Shaping a minibinder against a HicB-like antitoxin

A tryptophan sits on a helix of the target, among leucines and glutamates, near a proline-bearing loop and a small sheet. This surface belongs to a HicB-like antitoxin domain-containing protein from candidate phyla bacteria, and the starting binder was a helical protein of 94 residues. Nothing was measured in a laboratory: every structure was computed, and every effect was judged from the predicted interface.

Target sequence: MKKTGTAHKIYNYIAIFDPAEEGGFNVSFPAFPGCVTFGKTFEEAKGKAREVLGLWLEELFARRERIPMRKSRPIIDEVEVTVRTR

Starting binder: GELTPAERAQFDRILPRFKAEAERRLEARAEEFRRLSETEVLRRVLRILRAVQREVLREEGISEEEFASLTQRGFSEFAGLMRQLMERFLAAGR

Predicted complex (target, then binder):
């Protein structure tokens, strides 16, 4: 589909939701060191993640800084192995 | 995993400096924040935190890649600090 005259773009980045010791989730973005937030629940953390990322990108645009580009969604998973330790 | 002794030393230098400078700049603008919407306060706080991060990294001679690695391994401490700063100064906007 051809883009016609819009200034709006959709950006997708990985967010990591790490359970906090005190409850809730700490949120980070590997592509943007220092872009972090938190929420008391997963739903709250997701909402705050969208807000903080949006503001972070707006600031990068305002300063004409490079923004990491992604064409496809990466897959992140856990790989479990058992190794002999002696 | 865990931070190496060298990484621990770097982290222990960076966080207090980041905290002190961030608090100084945010406190200087706390009165201004009282007249702004919650979203605008968040924008101002993030802008200041980004600027402080860049300054501290430059002064410590730490690359973006090194910082990413440190904050990944020391994430709980870094996220806790960021949470404290945001809660303190977003609340000041009311």
């Amino acid at each position: 589909m051809k883009k016609t005259g819009t200034a709006h773009k959709i950006y997708n980045y990985i967010a990591i939701f790490d359970p906090a010791e005190e409850g809730g989730f700490n949120v980070s973005f590997p592509a943007f060191p220092g872009c972090v937030t938190f929420g008391k629940t997963f739903e709250e953390a997701k909402g705050k993640a969208r807000e903080v990322l949006g503001l972070w990108l707006e600031e990068l645009f305002a300063r004409r800084e490079r923004i990491p580009m992604r064409k496809s969604r990466p897959i992140i998973d856990e790989v479990e192995v058992t190794v002999r330790t002696r | 995993g865990e931070l190496t002794p060298a990484e621990r030393a770097q982290f222990d230098r960076i966080l207090p400096r980041f905290k002190a400078e961030a608090e100084r700049r945010l406190e200087a603008r706390a009165e201004e924040f009282r007249r702004l919407s919650e979203t605008e306060v968040l924008r101002r706080v993030l802008r200041i935190l980004r600027a402080v991060q860049r300054e501290v990294l430059r002064e410590e001679g730490i690359s973006e890649e090194e910082f990413a690695s440190l904050t990944q391994r020391g994430f709980s401490e870094f996220a806790g600090l960021m949470r404290q700063l945001m809660e303190r100064f977003l609340a000041a906007g009311r």

Each variant made two replacements in the binder and was compared with the current lead, initially the starting design.

The first variant, L42F/F78P, was predicted to be deleterious. Binder Leu42 had rested against target Glu51 and Leu55, and binder Phe78 had covered target Gly34 and Val36. The variant could not be placed reliably, so its contacts were unknown. Proline in helix 4 would remove both an aromatic ring and a backbone hydrogen bond donor, a plausible source of trouble.

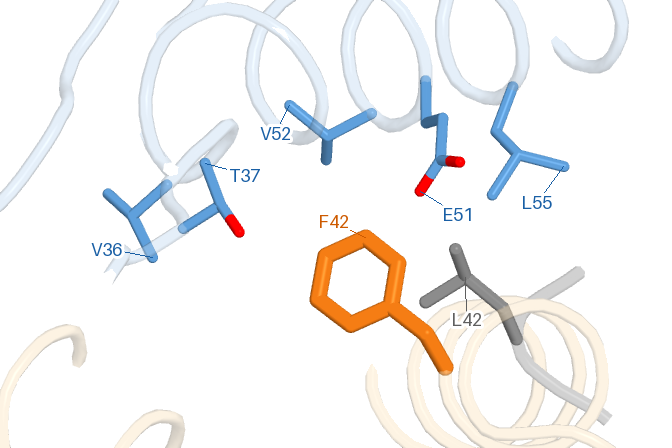
L42F near target Glu51, Val52 and Leu55, with the old side chain in gray, the new one in orange and target residues in blue. Only one of the repeated predictions is pictured each time, with dashes for its possible hydrogen bonds; the discussion ignores those that don't recur across predictions.

F75L/E87L was predicted to be neutral and was not kept. Binder Phe75, in a loop, had lain across target Asp18, Asn26 and Ser28, while Leu75 found no lasting partner. Leu87 only grazed target Phe38, which Glu87 had contacted. New binder contacts with target Pro33 and Gly34 may have offset these losses.

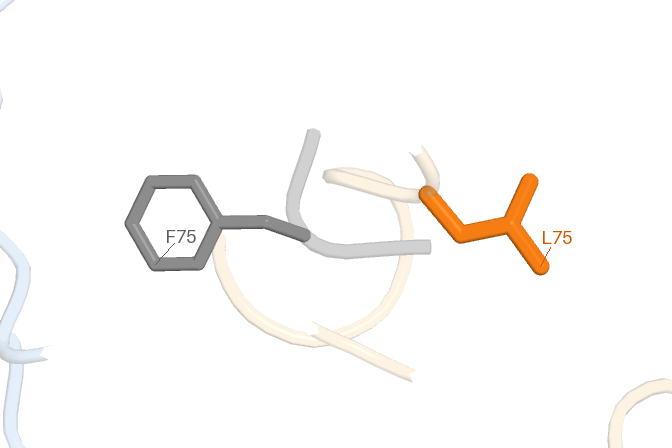
F75L, with the old binder laid onto the new pose and no target residue near enough to be drawn.

T39I/F67L came out behind in the prediction. Binder Thr39 in helix 2 had only brushed target Glu51 and Leu55, whereas Phe67 in helix 3 had leaned on target Pro33. No dependable complex emerged. Aromatic rings stack well against proline, and leucine may have been a poor substitute.

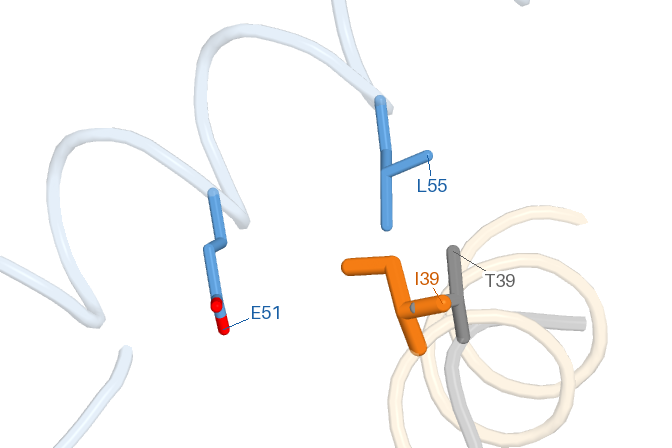
T39I beside target Glu51 and Leu55.

L46I/Q72N gave a predicted gain and became the current lead. Binder Leu46 had touched target Val52 and Leu55; isoleucine, which branches closer to the backbone, met Leu55 and Trp56. In helix 3, Gln72 had lacked a regular partner, but the shorter Asn72 formed a hydrogen bond to the backbone of target Pro30. Either change could have helped.

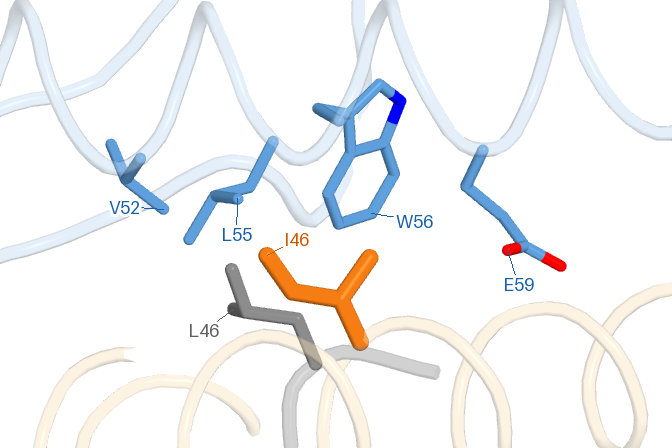
L46I among target Val52, Leu55, Trp56 and Glu59.

A68L/M82L produced a large predicted loss. Binder Ala68 had sat against target Pro33, and Met82 in helix 4 against target Gly34. With no trustworthy model of the variant, one could only suspect that branched leucines fitted poorly against this loop.

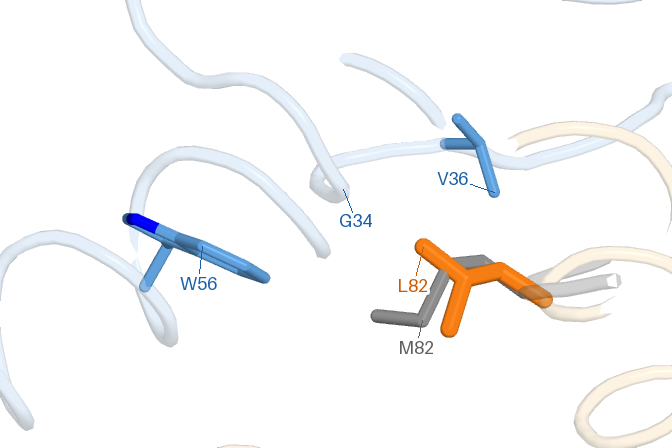
M82L near target Gly34, Val36 and Trp56.

T39S/L42T was expected to be a weaker binder. In the current lead, binder Thr39 hydrogen-bonded to target Glu51, and Leu42 nestled against target Glu51, Val52 and Leu55. Ser39 lost that bond, and Thr42 scarcely reached Leu55. The smaller side chains apparently left this end of the target helix poorly covered.

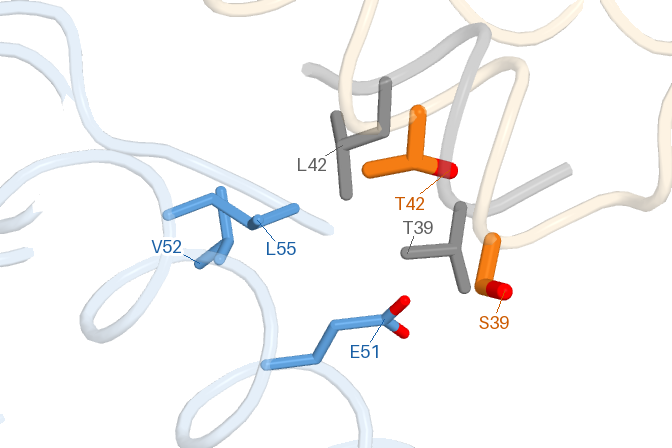
T39S/L42T facing target Glu51, Val52 and Leu55.

R43F/M86W fell far behind in the prediction and had no reliable placement. Binder Arg43 had lain along target Leu55 and formed a salt bridge with Glu58, while binder Met86 had touched target Val36. Phenylalanine could not supply the charge, and tryptophan may have been too bulky.

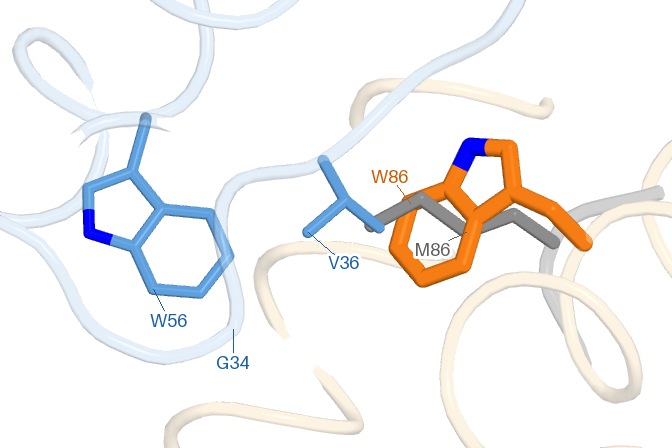
M86W, with the variant laid onto the earlier design's pose, near target Gly34, Val36 and Trp56.

With R50S/F78L, predicted binding was sharply reduced, and the pose was uncertain. Binder Arg50 had stretched over target Trp56 and Leu60 to pair with Glu65, using both its hydrocarbon stem and its charged tip. Serine offered neither. Leu78 also removed the binder ring that had covered target Pro33 and Gly34.

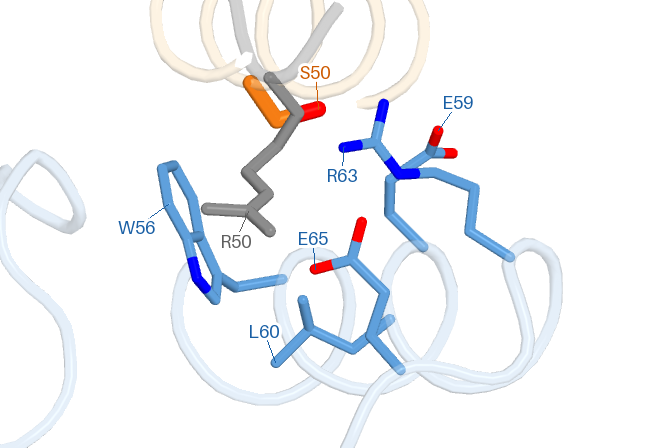
R50S opposite target Trp56, Glu59, Leu60, Arg63 and Glu65.

L42F/R47N was predicted to be strongly deleterious, again without a credible complex. Binder Arg47 had formed a salt bridge with target Glu59, which a short, neutral asparagine could not preserve. Phenylalanine may also have crowded the place of binder Leu42 beside target Val52 and Leu55.

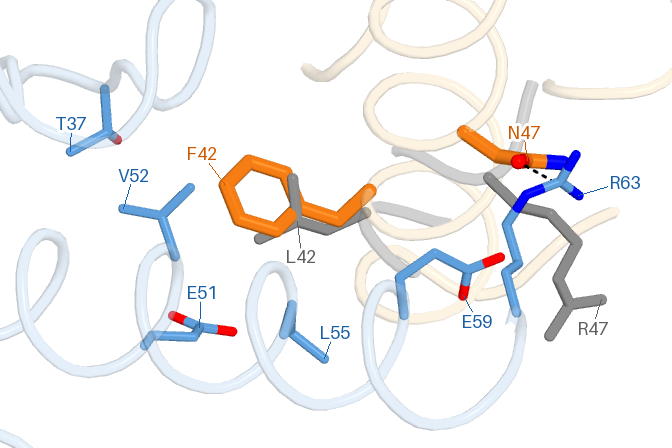
L42F/R47N with target Glu51, Val52, Leu55 and Glu59.

A68R/M82S brought a large predicted gain and became the current lead. Where binder Ala68 had reached only target Pro33, arginine extended across Pro30, Ala31, Pro33 and Pro68 and hydrogen-bonded to the Ala31 backbone. Binder Ser82 kept the contact with target Gly34, and binder Gln53 regained a backbone hydrogen bond to target Pro33. The contrast with the earlier leucines suggested that this loop preferred polar groups at these positions, although the two replacements were never separated.

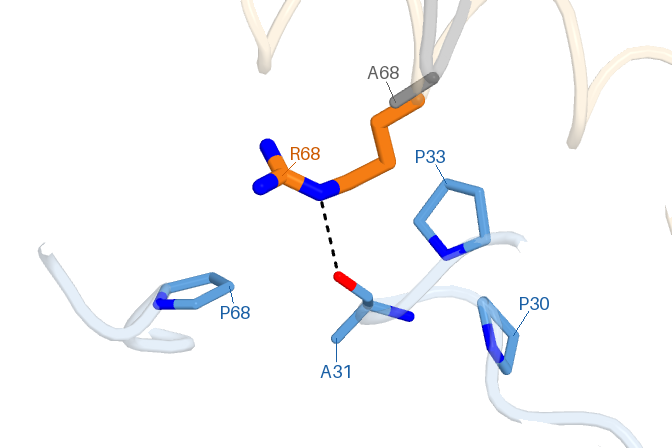
A68R alongside target Pro30, Ala31, Pro33 and Pro68.

R47N/F78I was expected to be a much weaker binder and could not be positioned with confidence. It removed the charge facing target Glu59 and the ring over target Pro33 and Gly34. Both binder positions had featured in earlier losses, so neither could be singled out.

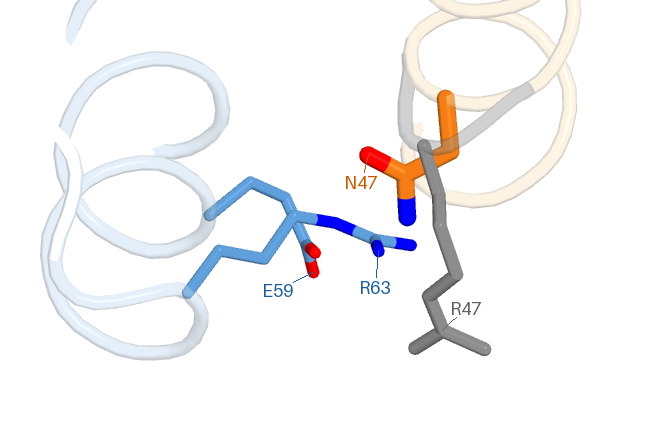
R47N near target Glu59 and Arg63.

I46L/Q53R also came out far behind in the prediction, with no convincing pose. Binder Ile46 had contacted target Leu55, Trp56 and Glu59, while Gln53 had touched target Trp56 and bonded to the Pro33 backbone. Since leucine had been accommodated in the starting design, the longer, charged Arg53 was the likelier cause, though this remained an inference.

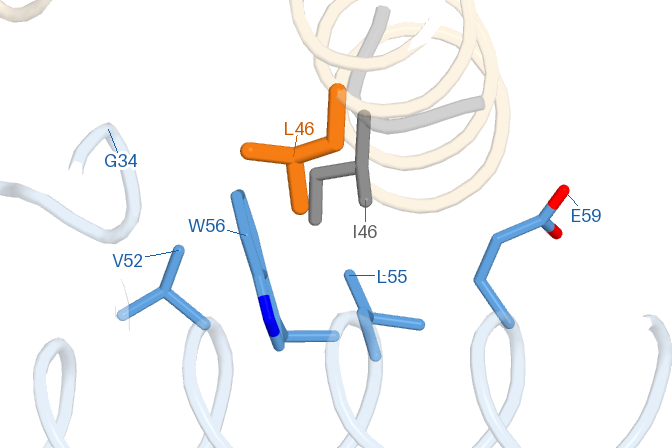
I46L among target Val52, Leu55, Trp56 and Glu59.

G1S/A79D was predicted to be beneficial and became the current lead. Binder residue 1 made no persistent target contact as either glycine or serine. In helix 4, Ala79 had merely skimmed target Val36, whereas Asp79 rested against it and hydrogen-bonded to the backbone of target Gly34. That bond offered the more plausible explanation.

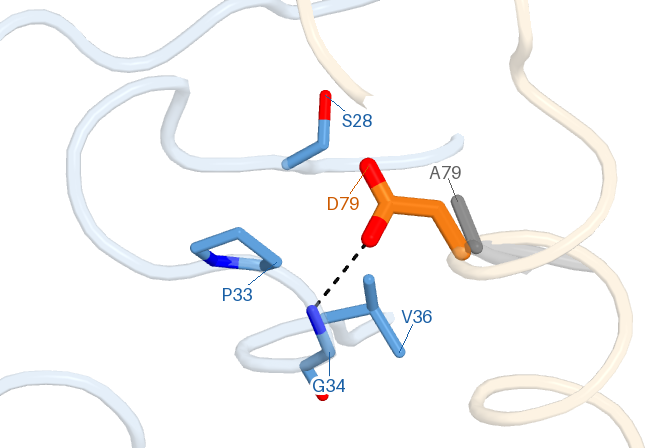
A79D near target Ser28, Pro33, Gly34 and Val36.

E65D/T71Y left predicted binding essentially unchanged and was not adopted. In helix 3, binder Asp65 formed a salt bridge with target Arg66 that glutamate had not, and Tyr71 added target Pro30 to the Pro33 contact made by threonine. However, binder Arg83 lost packing against target Asn26 and Val36, perhaps cancelling the additions.

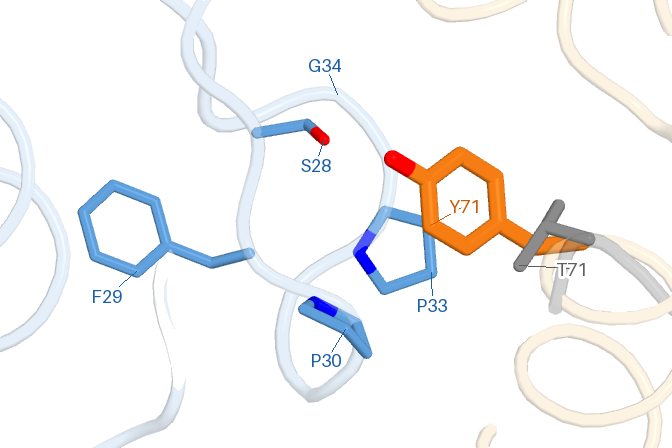
T71Y beside target Ser28, Pro30 and Pro33.

R47K/R54I was likewise neutral in the prediction and was set aside. Binder Lys47 preserved the salt bridge with target Glu59, suggesting that either positive side chain would serve. Binder Ile54 still touched target Arg63, giving up arginine's salt bridge with target Glu65 but also its repulsion with Arg63.

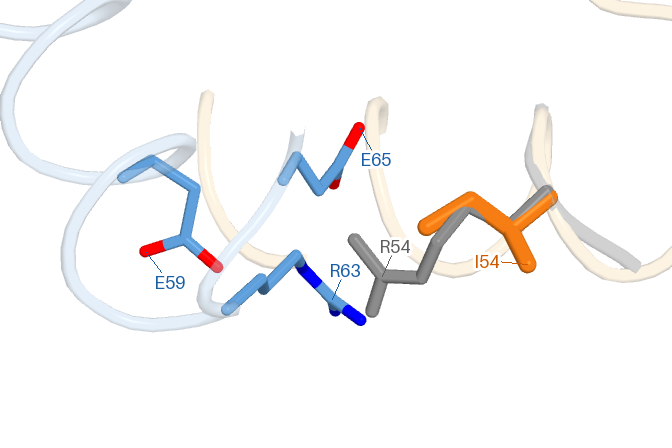
R54I near target Glu59, Arg63 and Glu65.

For R50K/F67Y, predicted binding was greatly reduced. Binder Lys50 retained arginine's contacts with target Trp56, Glu59, Leu60 and Glu65. Tyr67, however, lost phenylalanine's hold on target Pro33, and the hydrogen bonds from binder Gln53 and Arg68 to the target loop disappeared. The added hydroxyl may have disturbed the fit there.

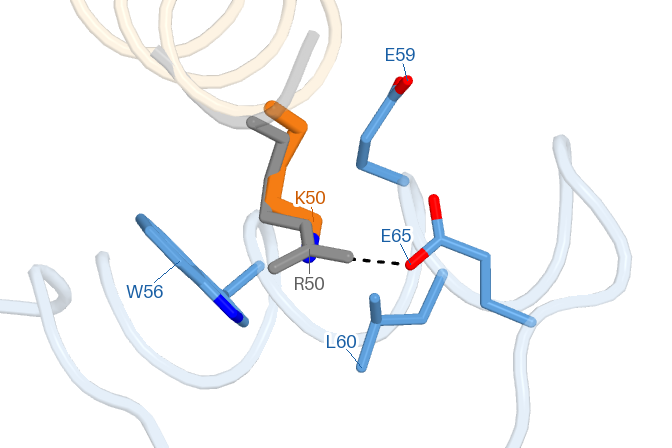
R50K opposite target Trp56, Glu59, Leu60 and Glu65.

F67R/F78Y gave another large predicted loss. Binder Tyr78 still covered target Pro33 and Gly34, but Arg67 did not maintain the Pro33 contact, and binder Gln53 and Arg68 again lost their hydrogen bonds to the loop. The recurring pattern suggested that Phe67 helped hold its neighbors in place.

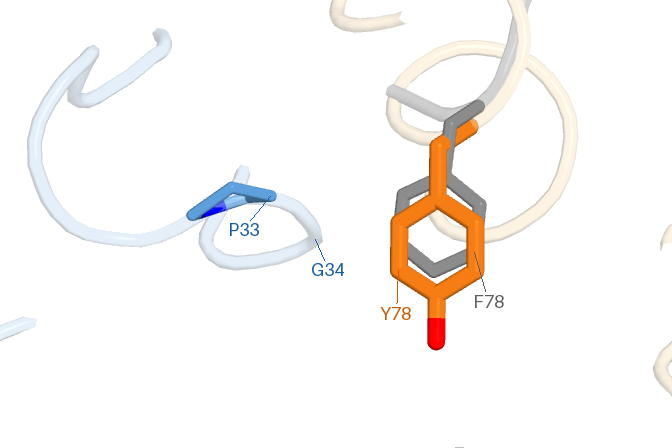
F78Y against target Pro33 and Gly34.

R54I/R83W was predicted to be neutral, leaving the current lead in place. Binder Ile54 again kept only its contact with target Arg63. Binder Arg83 had hydrogen-bonded to target Asn26 and the Val27 backbone; tryptophan instead lay over target Val36, Thr37 and Phe38. This broader packing may have balanced the lost bonds, which included that from binder Asn72 to target Pro30.

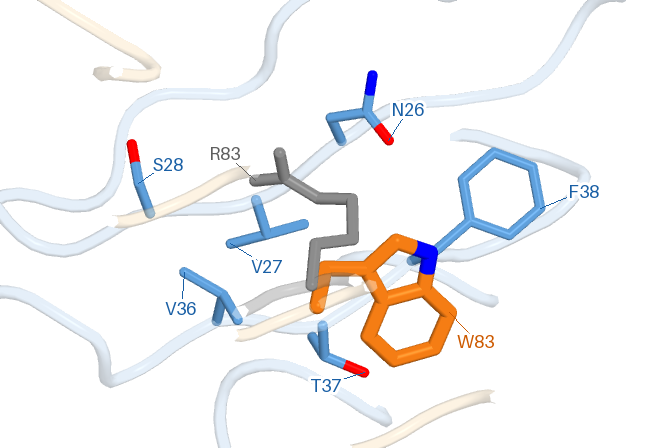
R83W over target Asn26, Val27, Val36, Thr37 and Phe38.

The best design overall therefore carried G1S/L46I/A68R/Q72N/A79D/M82S. It came out far ahead of the start in the prediction, with a confidently modelled interface.

Final binder: SELTPAERAQFDRILPRFKAEAERRLEARAEEFRRLSETEVLRRVIRILRAVQREVLREEGISEEEFRSLTNRGFSEFDGLSRQLMERFLAAGR

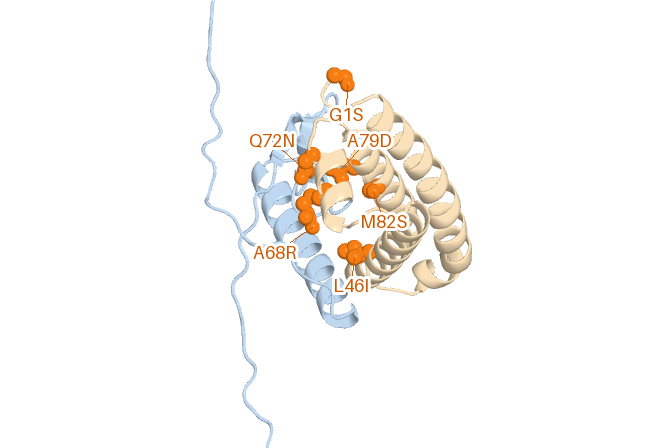
The whole final complex, with the target in pale blue, the binder in pale orange and side chains that differ from the start as orange spheres.

Along the target helix, the predictions favored aliphatic binder residues, Leu42 and Ile46, over target Val52, Leu55 and Trp56, with binder Thr39 bonding to target Glu51. They also favored long, positive side chains at binder positions 43, 47 and 50, facing target Glu58, Glu59 and Glu65. Around target Pro33, they favored phenylalanines at binder positions 67 and 78, together with polar groups able to reach exposed target backbone: binder Gln53, Arg68, Asn72 and Asp79, accompanied by a small Ser82.

Binder positions 54 and 83 appeared more tolerant. Because replacements came in pairs, individual preferences remained provisional, but the predictions argued against replacing either Phe67 or Phe78, removing the positive charges facing the target helix, putting phenylalanine or threonine at binder position 42, or placing leucines together at 68 and 82.